The binder covers a mostly β-strand surface, bordered by loops and helical residues, on the Fe-S cluster assembly protein HesB from Microbispora. It is a 124-residue nanobody, numbered sequentially along its chain rather than by an antibody scheme.

Target sequence, possibly a single domain: MLTLTDRAVQAIRDLMVGEYLPKRAGLRISALPGEAAGLEFSLVSAPSPGDEVLDRSDVRVFLEPEAAGLLRDRTLDVHTGPGGRPTFQFTPES

Starting binder: QVQLVESGGSLVQPGGSLRLSCAASGRTFSRYDMGWFRQAPGKEREFVAAIFALLNIINYADSAKGRFTLSRDNTKNTVYLQMNSLKPDDTAVYYCAARRVKVGLGPGRPPDYWGQGTQVTVSS

Modelled complex:
């Protein structure tokens, strides 16, 4: 199961503030077709059938089944990179 | 409307390097995924590399890892593909592509905008 840090939850919340979103909206993570360990990201109004749903307060993350497998036992975090730009990353084990 | 203009394609020898540029006209694309695809003669267009805007994460095709580097200059609304250690198998038309991140649109949908392509030829 993917773990979200408090920093990641806050950063995802900040992404959503710039959008007027339905209550069931969230960040969806899906596998990139044809690429090992590749991931795609989108904002969606609701989870798709079969998605794993991660709820943290007012933030929702939806995992496509293949992506959920790739992200098992991983942690999503965010750090300030060079130039002050926030950059998300998945850590191998937490 | 958005137009994508690629540049930098050329003929190079194996082992050489090229830098492709893709300038997006019309507006700043803070909410667009942008990247590169390529198509060799007689083959389907294949993914090369993209930067995903929501999380600022870059993904590379297996064939590109370790040799190609994608970067973005948001002030110029431009993405770059630095290609090193080029091989004959890298010969293709390289297309810049952009996809708007929108609520309600699923992942995996095709790009909204394509450039016209730039030819890269790797030959002795």
């Amino acid at each position: 199961m993917l773990t979200l840090t408090d920093r990641a939850v806050q950063a995802i919340r900040d992404l959503m503030v710039g959008e007027y979103l339905p209550k069931r909206a969230g960040l969806r993570i899906s596998a990139l077709p044809g690429e090992a360990a590749g991931l795609e990201f989108s904002l969606v109004s609701a989870p798709s059938p079969g998605d794993e749903v991660l709820d943290r307060s007012d933030v929702r993350v939806f995992l496509e089944p293949e992506a959920a497998g790739l992200l098992r036992d991983r942690t999503l975090d965010v750090h300030t990179g060079p130039g002050g730009r926030p950059t998300f990353q998945f850590t191998p084990e937490s | 409307q958005v137009q994508l203009v690629e540049s930098g394609g050329s003929l190079v020898q194996p082992g050489g390097s090229l830098r492709l540029s893709c300038a997006a006209s019309g507006r700043t694309f803070s909410r667009y995924d942008m990247g590169w695809f390529r198509q060799a003669p007689g083959k389907e267009r294949e993914f090369v590399a993209a930067i995903f805007a929501l999380l600022n994460i870059i993904n590379y095709a297996d064939s590109a890892k370790g040799r190609f580097t994608l970067s973005r200059d948001n002030t110029k609304n431009t993405v770059y593909l630095q290609m090193n250690s080029l091989k004959p198998d890298d010969t293709a038309v390289y297309y810049c592509a952009a996809r708007r991140v929108k609520v309600g649109l699923g992942p995996g949908r095709p790009p909204d905008y394509w450039g016209q392509g730039t030819q890269v030829t790797v030959s002795s």

All structures and binding effects here are computed, not measured. Each candidate changes the incumbent, the best design so far. Changed residues always belong to the binder, and the residues they contact belong to the target.

## Candidate 1

Q: Phe52 in CDR2 packs against the target's Leu32, Glu40 and Phe41, while Val101 in CDR3 has no steady partner. What do Phe52→Gln and Val101→Leu do?

A: Predicted binding is reduced, and the model cannot place the binder reliably. Lost aromatic packing is a possible cause, but neither change is tested alone.

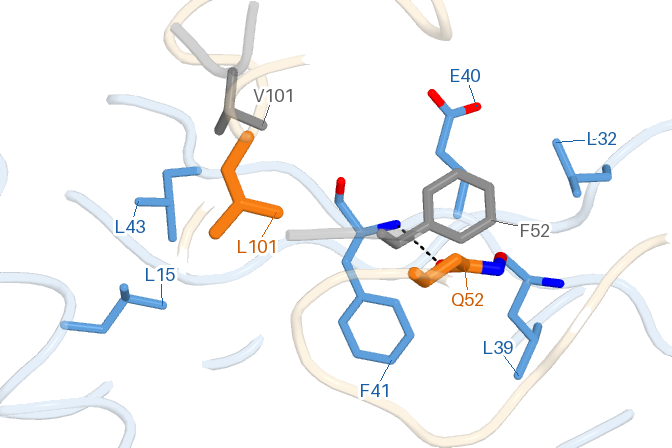
Phe52→Gln and Val101→Leu near the target's Leu32, Glu40 and Phe41, with old side chains gray, new ones orange and target residues blue. In every panel, a dashed line is a polar contact in that particular model; the discussion ignores those that don't recur across predictions.

## Candidate 2

Q: In CDR3, Arg99 forms a salt bridge with Glu40, Val101 lacks a steady contact and Val103 rests on Leu21. How do Arg99→Gly, Val101→Ile and Val103→Gly fare?

A: The candidate ranks lower, with an uncertain pose. Glycines supply neither charge nor side-chain packing, and may also loosen the loop.

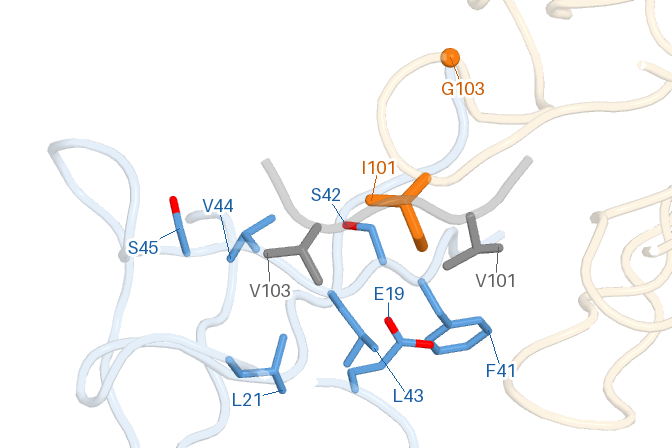
Val103→Gly and Val101→Ile, laid onto the earlier pose near Leu21 and Leu43.

## Candidate 3

Q: Phe52 meets Leu32, Glu40 and Phe41; Ile57 in CDR2 meets Phe41, Phe88 and Phe90; Leu105 in CDR3 grazes Ser42, Leu43 and Val44. What follows from Phe52→Asp, Ile57→Thr and Leu105→Asp?

A: The modelled interaction gets weaker, and no dependable pose emerges. Three hydrophobic side chains turn polar together, and threonine may cover the target's aromatic cluster poorly.

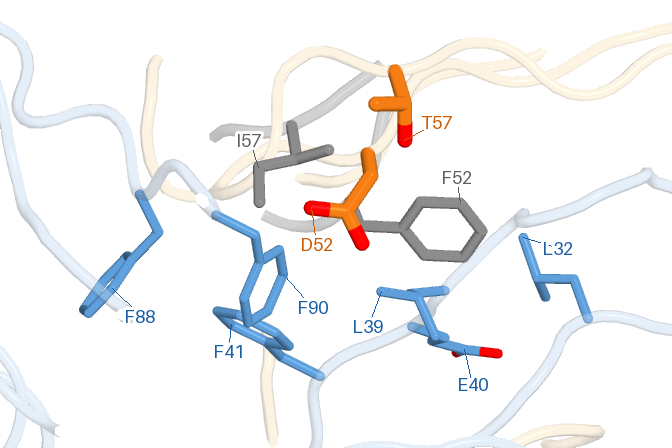
Phe52→Asp and Ile57→Thr beside Phe41, Phe88 and Phe90.

## Candidate 4

Q: Leu54 in CDR2 packs against Phe41, Ser42 and Leu43, and Gly104 in CDR3 brushes Leu43, Val44 and Ser45. What about Leu54→Val with Gly104→Phe?

A: This is expected to be a weaker binder, and its placement is unclear. Valine may be too short, or phenylalanine may crowd the target's strand.

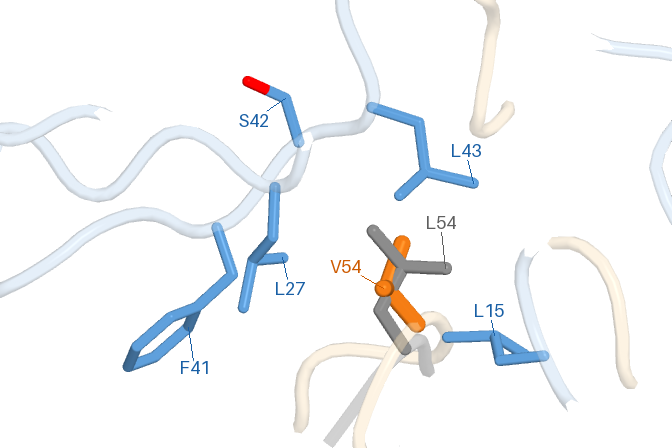
Leu54→Val beside Phe41, Ser42 and Leu43.

## Candidate 5

Q: Phe52 lies against Leu32, Glu40 and Phe41, and Leu105 skims Ser42 through Val44. How does Phe52→Asp fare alongside Leu105→Ile?

A: Predicted binding is improved, making this the incumbent. Asp52 keeps only Phe41, and Ile105 just reaches Ser42, so their contacts do not explain the gain. The binder's Gly104 now makes a backbone-to-backbone hydrogen bond with Leu43, which may contribute. The ring at 52 appears dispensable.

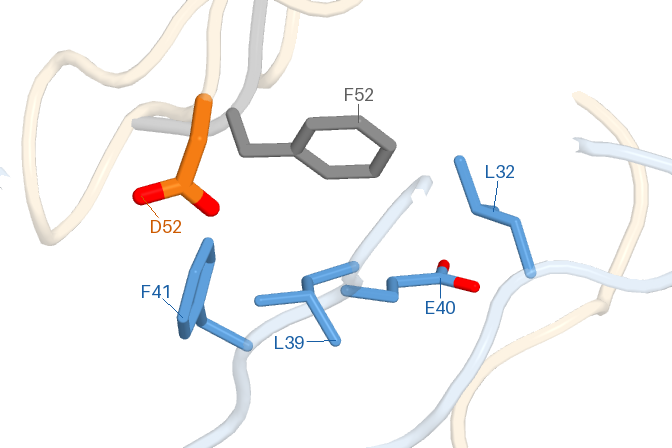
Phe52→Asp near Leu32, Glu40 and Phe41.

## Candidate 6

Q: Asp52 touches Phe41, while in CDR3 the backbones of Gly104 and Gly108 hydrogen-bond to Leu43 and Glu40, respectively. What do Asp52→Asn, Gly104→Leu and Gly108→Pro bring?

A: The candidate ranks lower. Asn52 retains Phe41, but Leu104 merely brushes Leu43 and Val44, and Pro108 rests on Glu40. Both hydrogen bonds disappear, plausibly because glycine permits backbone shapes that its replacements resist. Proline also has no amide hydrogen to donate.

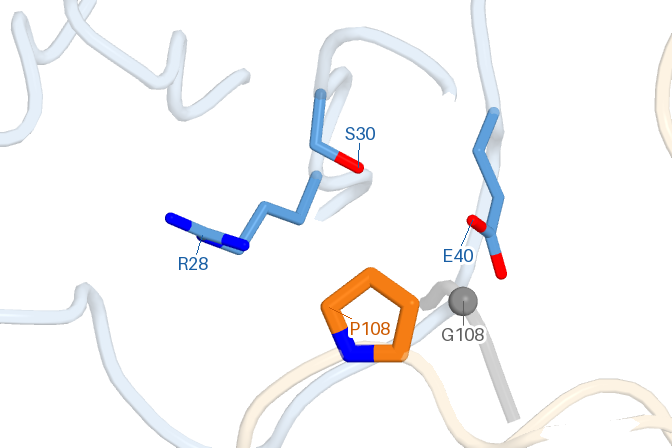
Gly108→Pro near Arg28, Ser30 and Glu40 of the target.

## Candidate 7

Q: Asn59 in CDR2 touches Leu32 and Gly38 and hydrogen-bonds to the backbone of Leu39; Val103 touches Leu21. How do Asn59→Ile and Val103→Phe compare?

A: The modelled interaction gets weaker, with no trustworthy pose. Isoleucine's side chain cannot replace the hydrogen bond, though the bulk of Phe103 could also matter.

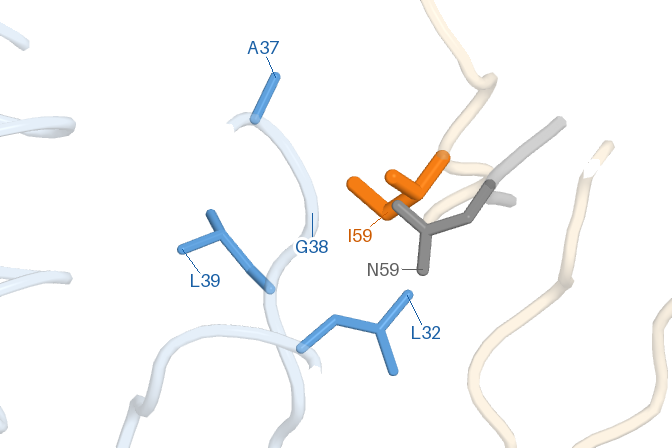
Asn59→Ile beside Leu32, Gly38 and Leu39.

## Candidate 8

Q: The backbone of Ala53 in CDR2 hydrogen-bonds to Arg85. In CDR3, Lys102 grazes Leu43 and Pro107 packs against the target's Ser30. What comes of Ala53→Arg, Lys102→Gly and Pro107→Ile?

A: Predicted binding is sharply reduced, and the pose is unresolved. Arg53 may repel the target's Arg85 or simply be too large, and the other changes may disturb CDR3.

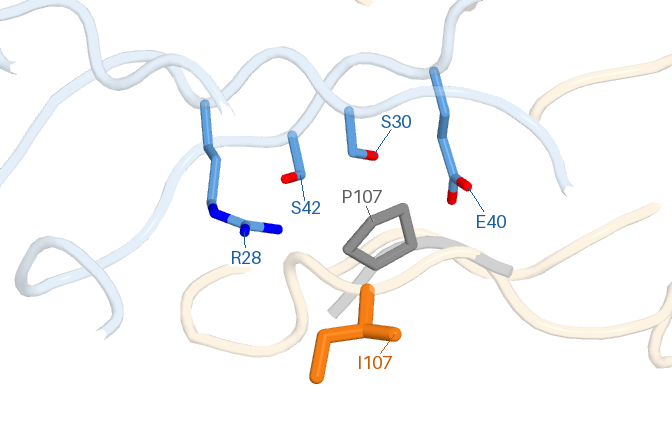
Pro107→Ile near the target's Ser30, Glu40 and Ser42.

## Candidate 9

Q: Ile105 lightly touches Ser42, and Pro107 sits on the target's Ser30. What is the effect of Ile105→Leu with Pro107→Ala?

A: Predicted binding is essentially unchanged, and the incumbent stays. Leu105 skims Ser42 through Val44, while Ala107 packs against Glu40. Neither the branching at 105 nor the proline ring seems critical here.

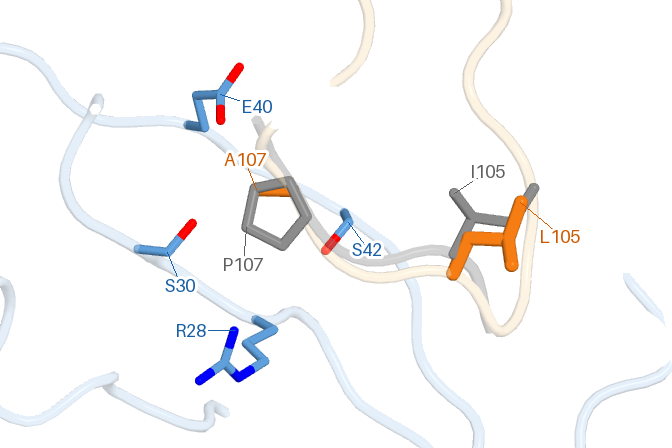
Pro107→Ala and Ile105→Leu near Glu40 and Ser42.

## Candidate 10

Q: Ala53 bonds to Arg85 through its backbone, Ile57 contacts Phe41, Phe88 and Phe90, and Lys102 brushes Leu43. Where do Ala53→Phe, Ile57→Thr and Lys102→Glu lead?

A: The candidate ranks far lower and cannot be positioned with confidence. Threonine again removes hydrophobic surface at 57. Both large setbacks so far also enlarge Ala53 and remove Lys102, so the cause remains ambiguous.

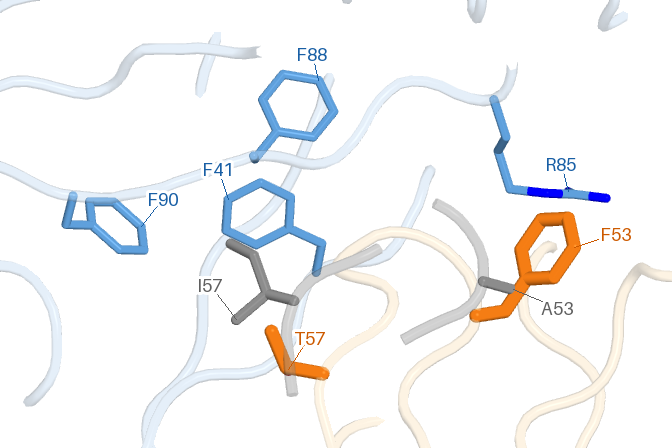
Ile57→Thr and Ala53→Phe near Phe41, Arg85, Phe88 and Phe90.

## Candidate 11

Q: The binder's Ser30 in CDR1 just reaches Arg85, and the backbone of Gly108 bonds to Glu40. What happens with Ser30→Gln and Gly108→Val?

A: A weaker binder is expected. Gln30 gains packing and a hydrogen bond with Arg85, but Val108 loses the bond to Glu40 and only grazes it. As with proline, the cost may lie in restricting the loop at 108.

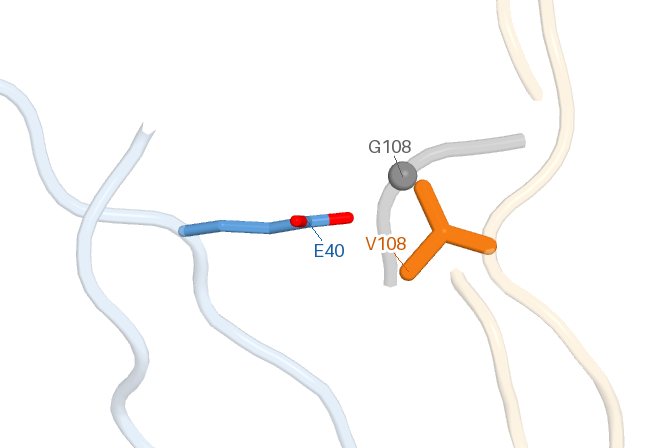
Gly108→Val beside Glu40, with the old binder laid onto the new pose.

## Candidate 12

Q: In CDR2, Asn56 touches and hydrogen-bonds to Thr87, while Asn59 contacts Leu32, Gly38 and the backbone of Leu39. How do Asn56→Lys and Asn59→Tyr fare?

A: The modelled interaction gets much weaker, leaving the pose in doubt. Both replacements are longer than asparagine and probably cannot reproduce its short-reach hydrogen bonds.

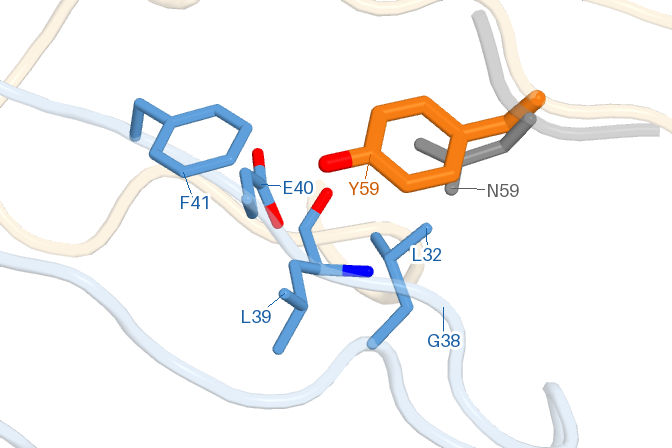
Asn59→Tyr, laid onto the earlier pose near Leu32, Gly38 and Leu39.

## Candidate 13

Q: Leu54 rests on Phe41, Ser42 and Leu43, and Gly104 pairs its backbone with that of Leu43. What do Leu54→Arg and Gly104→Ile produce?

A: Predicted binding is greatly reduced, with no reliable placement. Arginine brings charge to a largely hydrophobic patch, and isoleucine may hinder the backbone pairing. Either could be responsible.

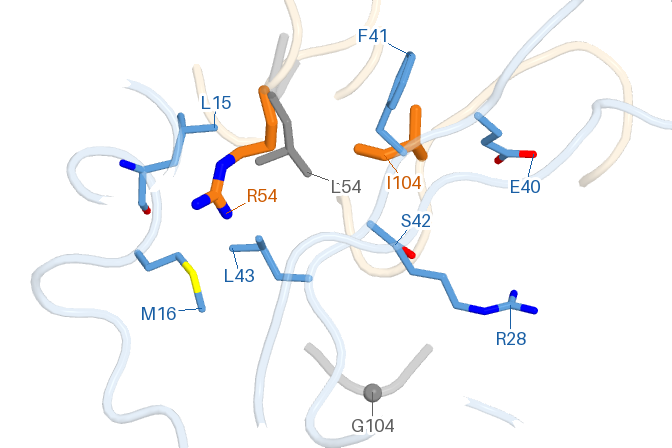
Leu54→Arg and Gly104→Ile, laid onto the earlier pose near Phe41, Ser42 and Leu43.

## Candidate 14

Q: Ile57 packs against Phe41, Phe88 and Phe90, whereas Pro110 in CDR3 has no steady partner. What results from Ile57→Tyr and Pro110→Gly?

A: The candidate ranks higher and becomes the incumbent. Tyr57 contacts Leu39, Phe41 and Phe90, and its broad ring plausibly suits this hydrophobic cluster. Gly110 still has no steady contact but could help by relaxing CDR3. The binder's Gly108 loses its bond to Glu40, so that bond is apparently not essential.

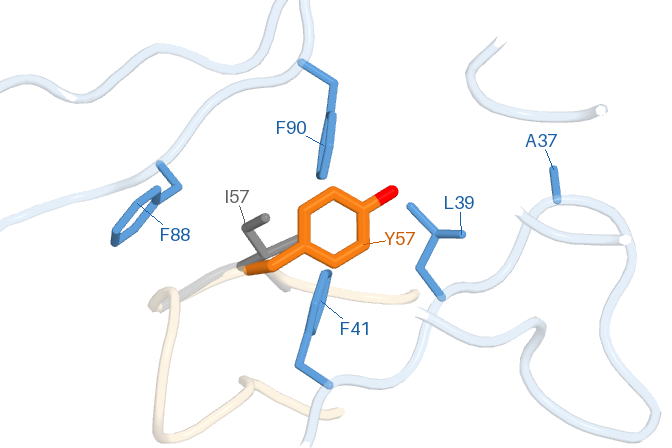
Ile57→Tyr among Leu39, Phe41, Phe88 and Phe90.

## Candidate 15

Q: Ile105 now brushes Ser42 through Val44, and Pro107 lies against Glu40 and Ser42. How do Ile105→Phe and Pro107→Ser compare?

A: The ranking is about level, so the incumbent remains. Phe105 grazes Leu43 and Val44, and Ser107 has no steady partner. Side-chain packing at these positions seems to contribute little.

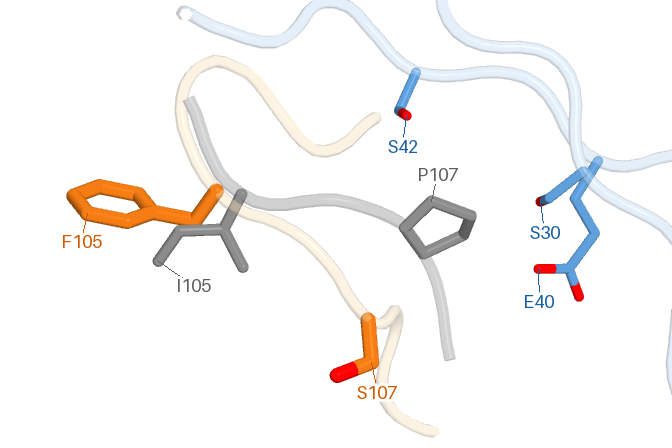
Pro107→Ser and Ile105→Phe near Glu40 and Ser42.

## Candidate 16

Q: Leu54 contacts Phe41, Ser42 and Leu43, Pro107 contacts Glu40 and Ser42, and Asp112 in CDR3 has no steady partner. What follows from Leu54→Ile, Pro107→Ala and Asp112→Tyr?

A: This is expected to be a much stronger binder, and it takes over as incumbent. Ile54 keeps Phe41 and Leu43, Ala107 brushes Leu43 and Val44, and Tyr112 makes no steady contact.

Elsewhere in the binder, Arg109 gains packing and a salt bridge with Glu40, the backbone of Ile105 bonds to Ser45, and Val103 leaves Leu21. CDR3 seems to resettle along the target's strand, perhaps freed by losing the proline or the negative charge. No single change can be credited.

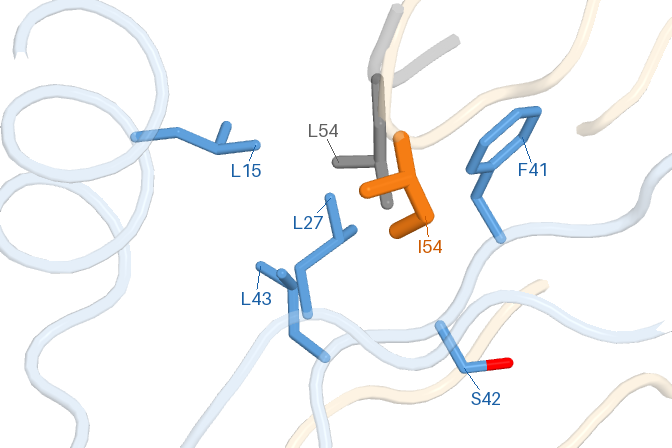
Leu54→Ile beside Phe41, Ser42 and Leu43.

## Candidate 17

Q: Leu55 in CDR2 packs against Leu27, Phe41 and Phe88, Arg99 pairs with Glu40, and the backbone of Ile105 bonds to Ser45. What do Leu55→Val, Arg99→Ile and Ile105→Tyr do?

A: Predicted binding is heavily reduced, and the pose becomes uncertain. The lost salt bridge and shorter reach at 55 are likely causes. Position 105 accepted an aromatic ring earlier, though before CDR3's contacts shifted.

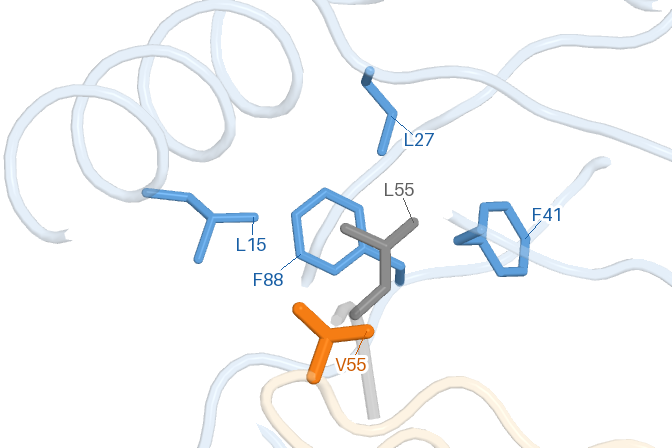
Leu55→Val, laid onto the earlier pose near Leu27, Phe41 and Phe88.

## What the target wants

Candidate 16 is the best overall, ranking far higher than the start with a confidently predicted interface. It carries Phe52→Asp, Leu54→Ile, Ile57→Tyr, Leu105→Ile, Pro107→Ala, Pro110→Gly and Asp112→Tyr.

Final binder: QVQLVESGGSLVQPGGSLRLSCAASGRTFSRYDMGWFRQAPGKEREFVAAIDAILNYINYADSAKGRFTLSRDNTKNTVYLQMNSLKPDDTAVYYCAARRVKVGIGAGRGPYYWGQGTQVTVSS

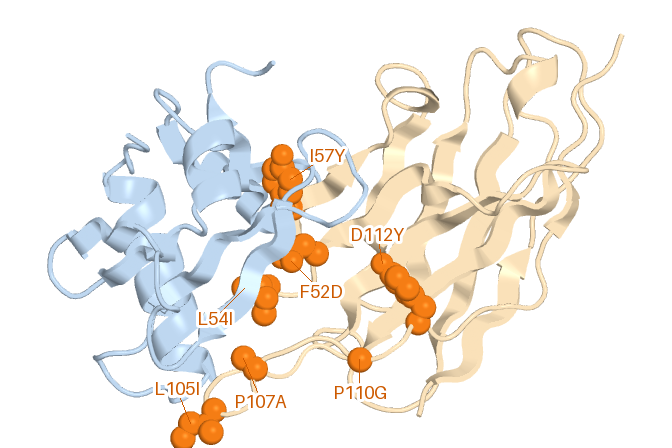
The final complex, with the target pale blue, the binder pale orange and side chains that differ from the start as orange spheres.

The predictions favor hydrophobic CDR2 side chains around the target's Phe41: isoleucine or leucine at 54, leucine at 55 and tyrosine at 57, together also covering Leu27, Leu39, Leu43, Phe88 and Phe90. Aspartate is accepted at 52, and asparagine at 59 reaches the backbone of Leu39.

They also favor positive partners for the target's glutamates: the binder's Arg99 and Arg109 for Glu40, and Arg31 for Glu19. CDR3 follows the target's strand, with Val103 against Leu43, Gly104 bonded to its backbone and the backbone of Ile105 bonded to Ser45. Several hydrophobic side chains fit at 105, and small ones fit at 107.

Because changes always come in groups, the warnings are tentative. The predictions disfavor bulk at 53, replacing the glycines at 104 and 108, losing Asn59 or Arg99, and shortening or adding charge to the hydrophobic side chains at 54, 55 and 57.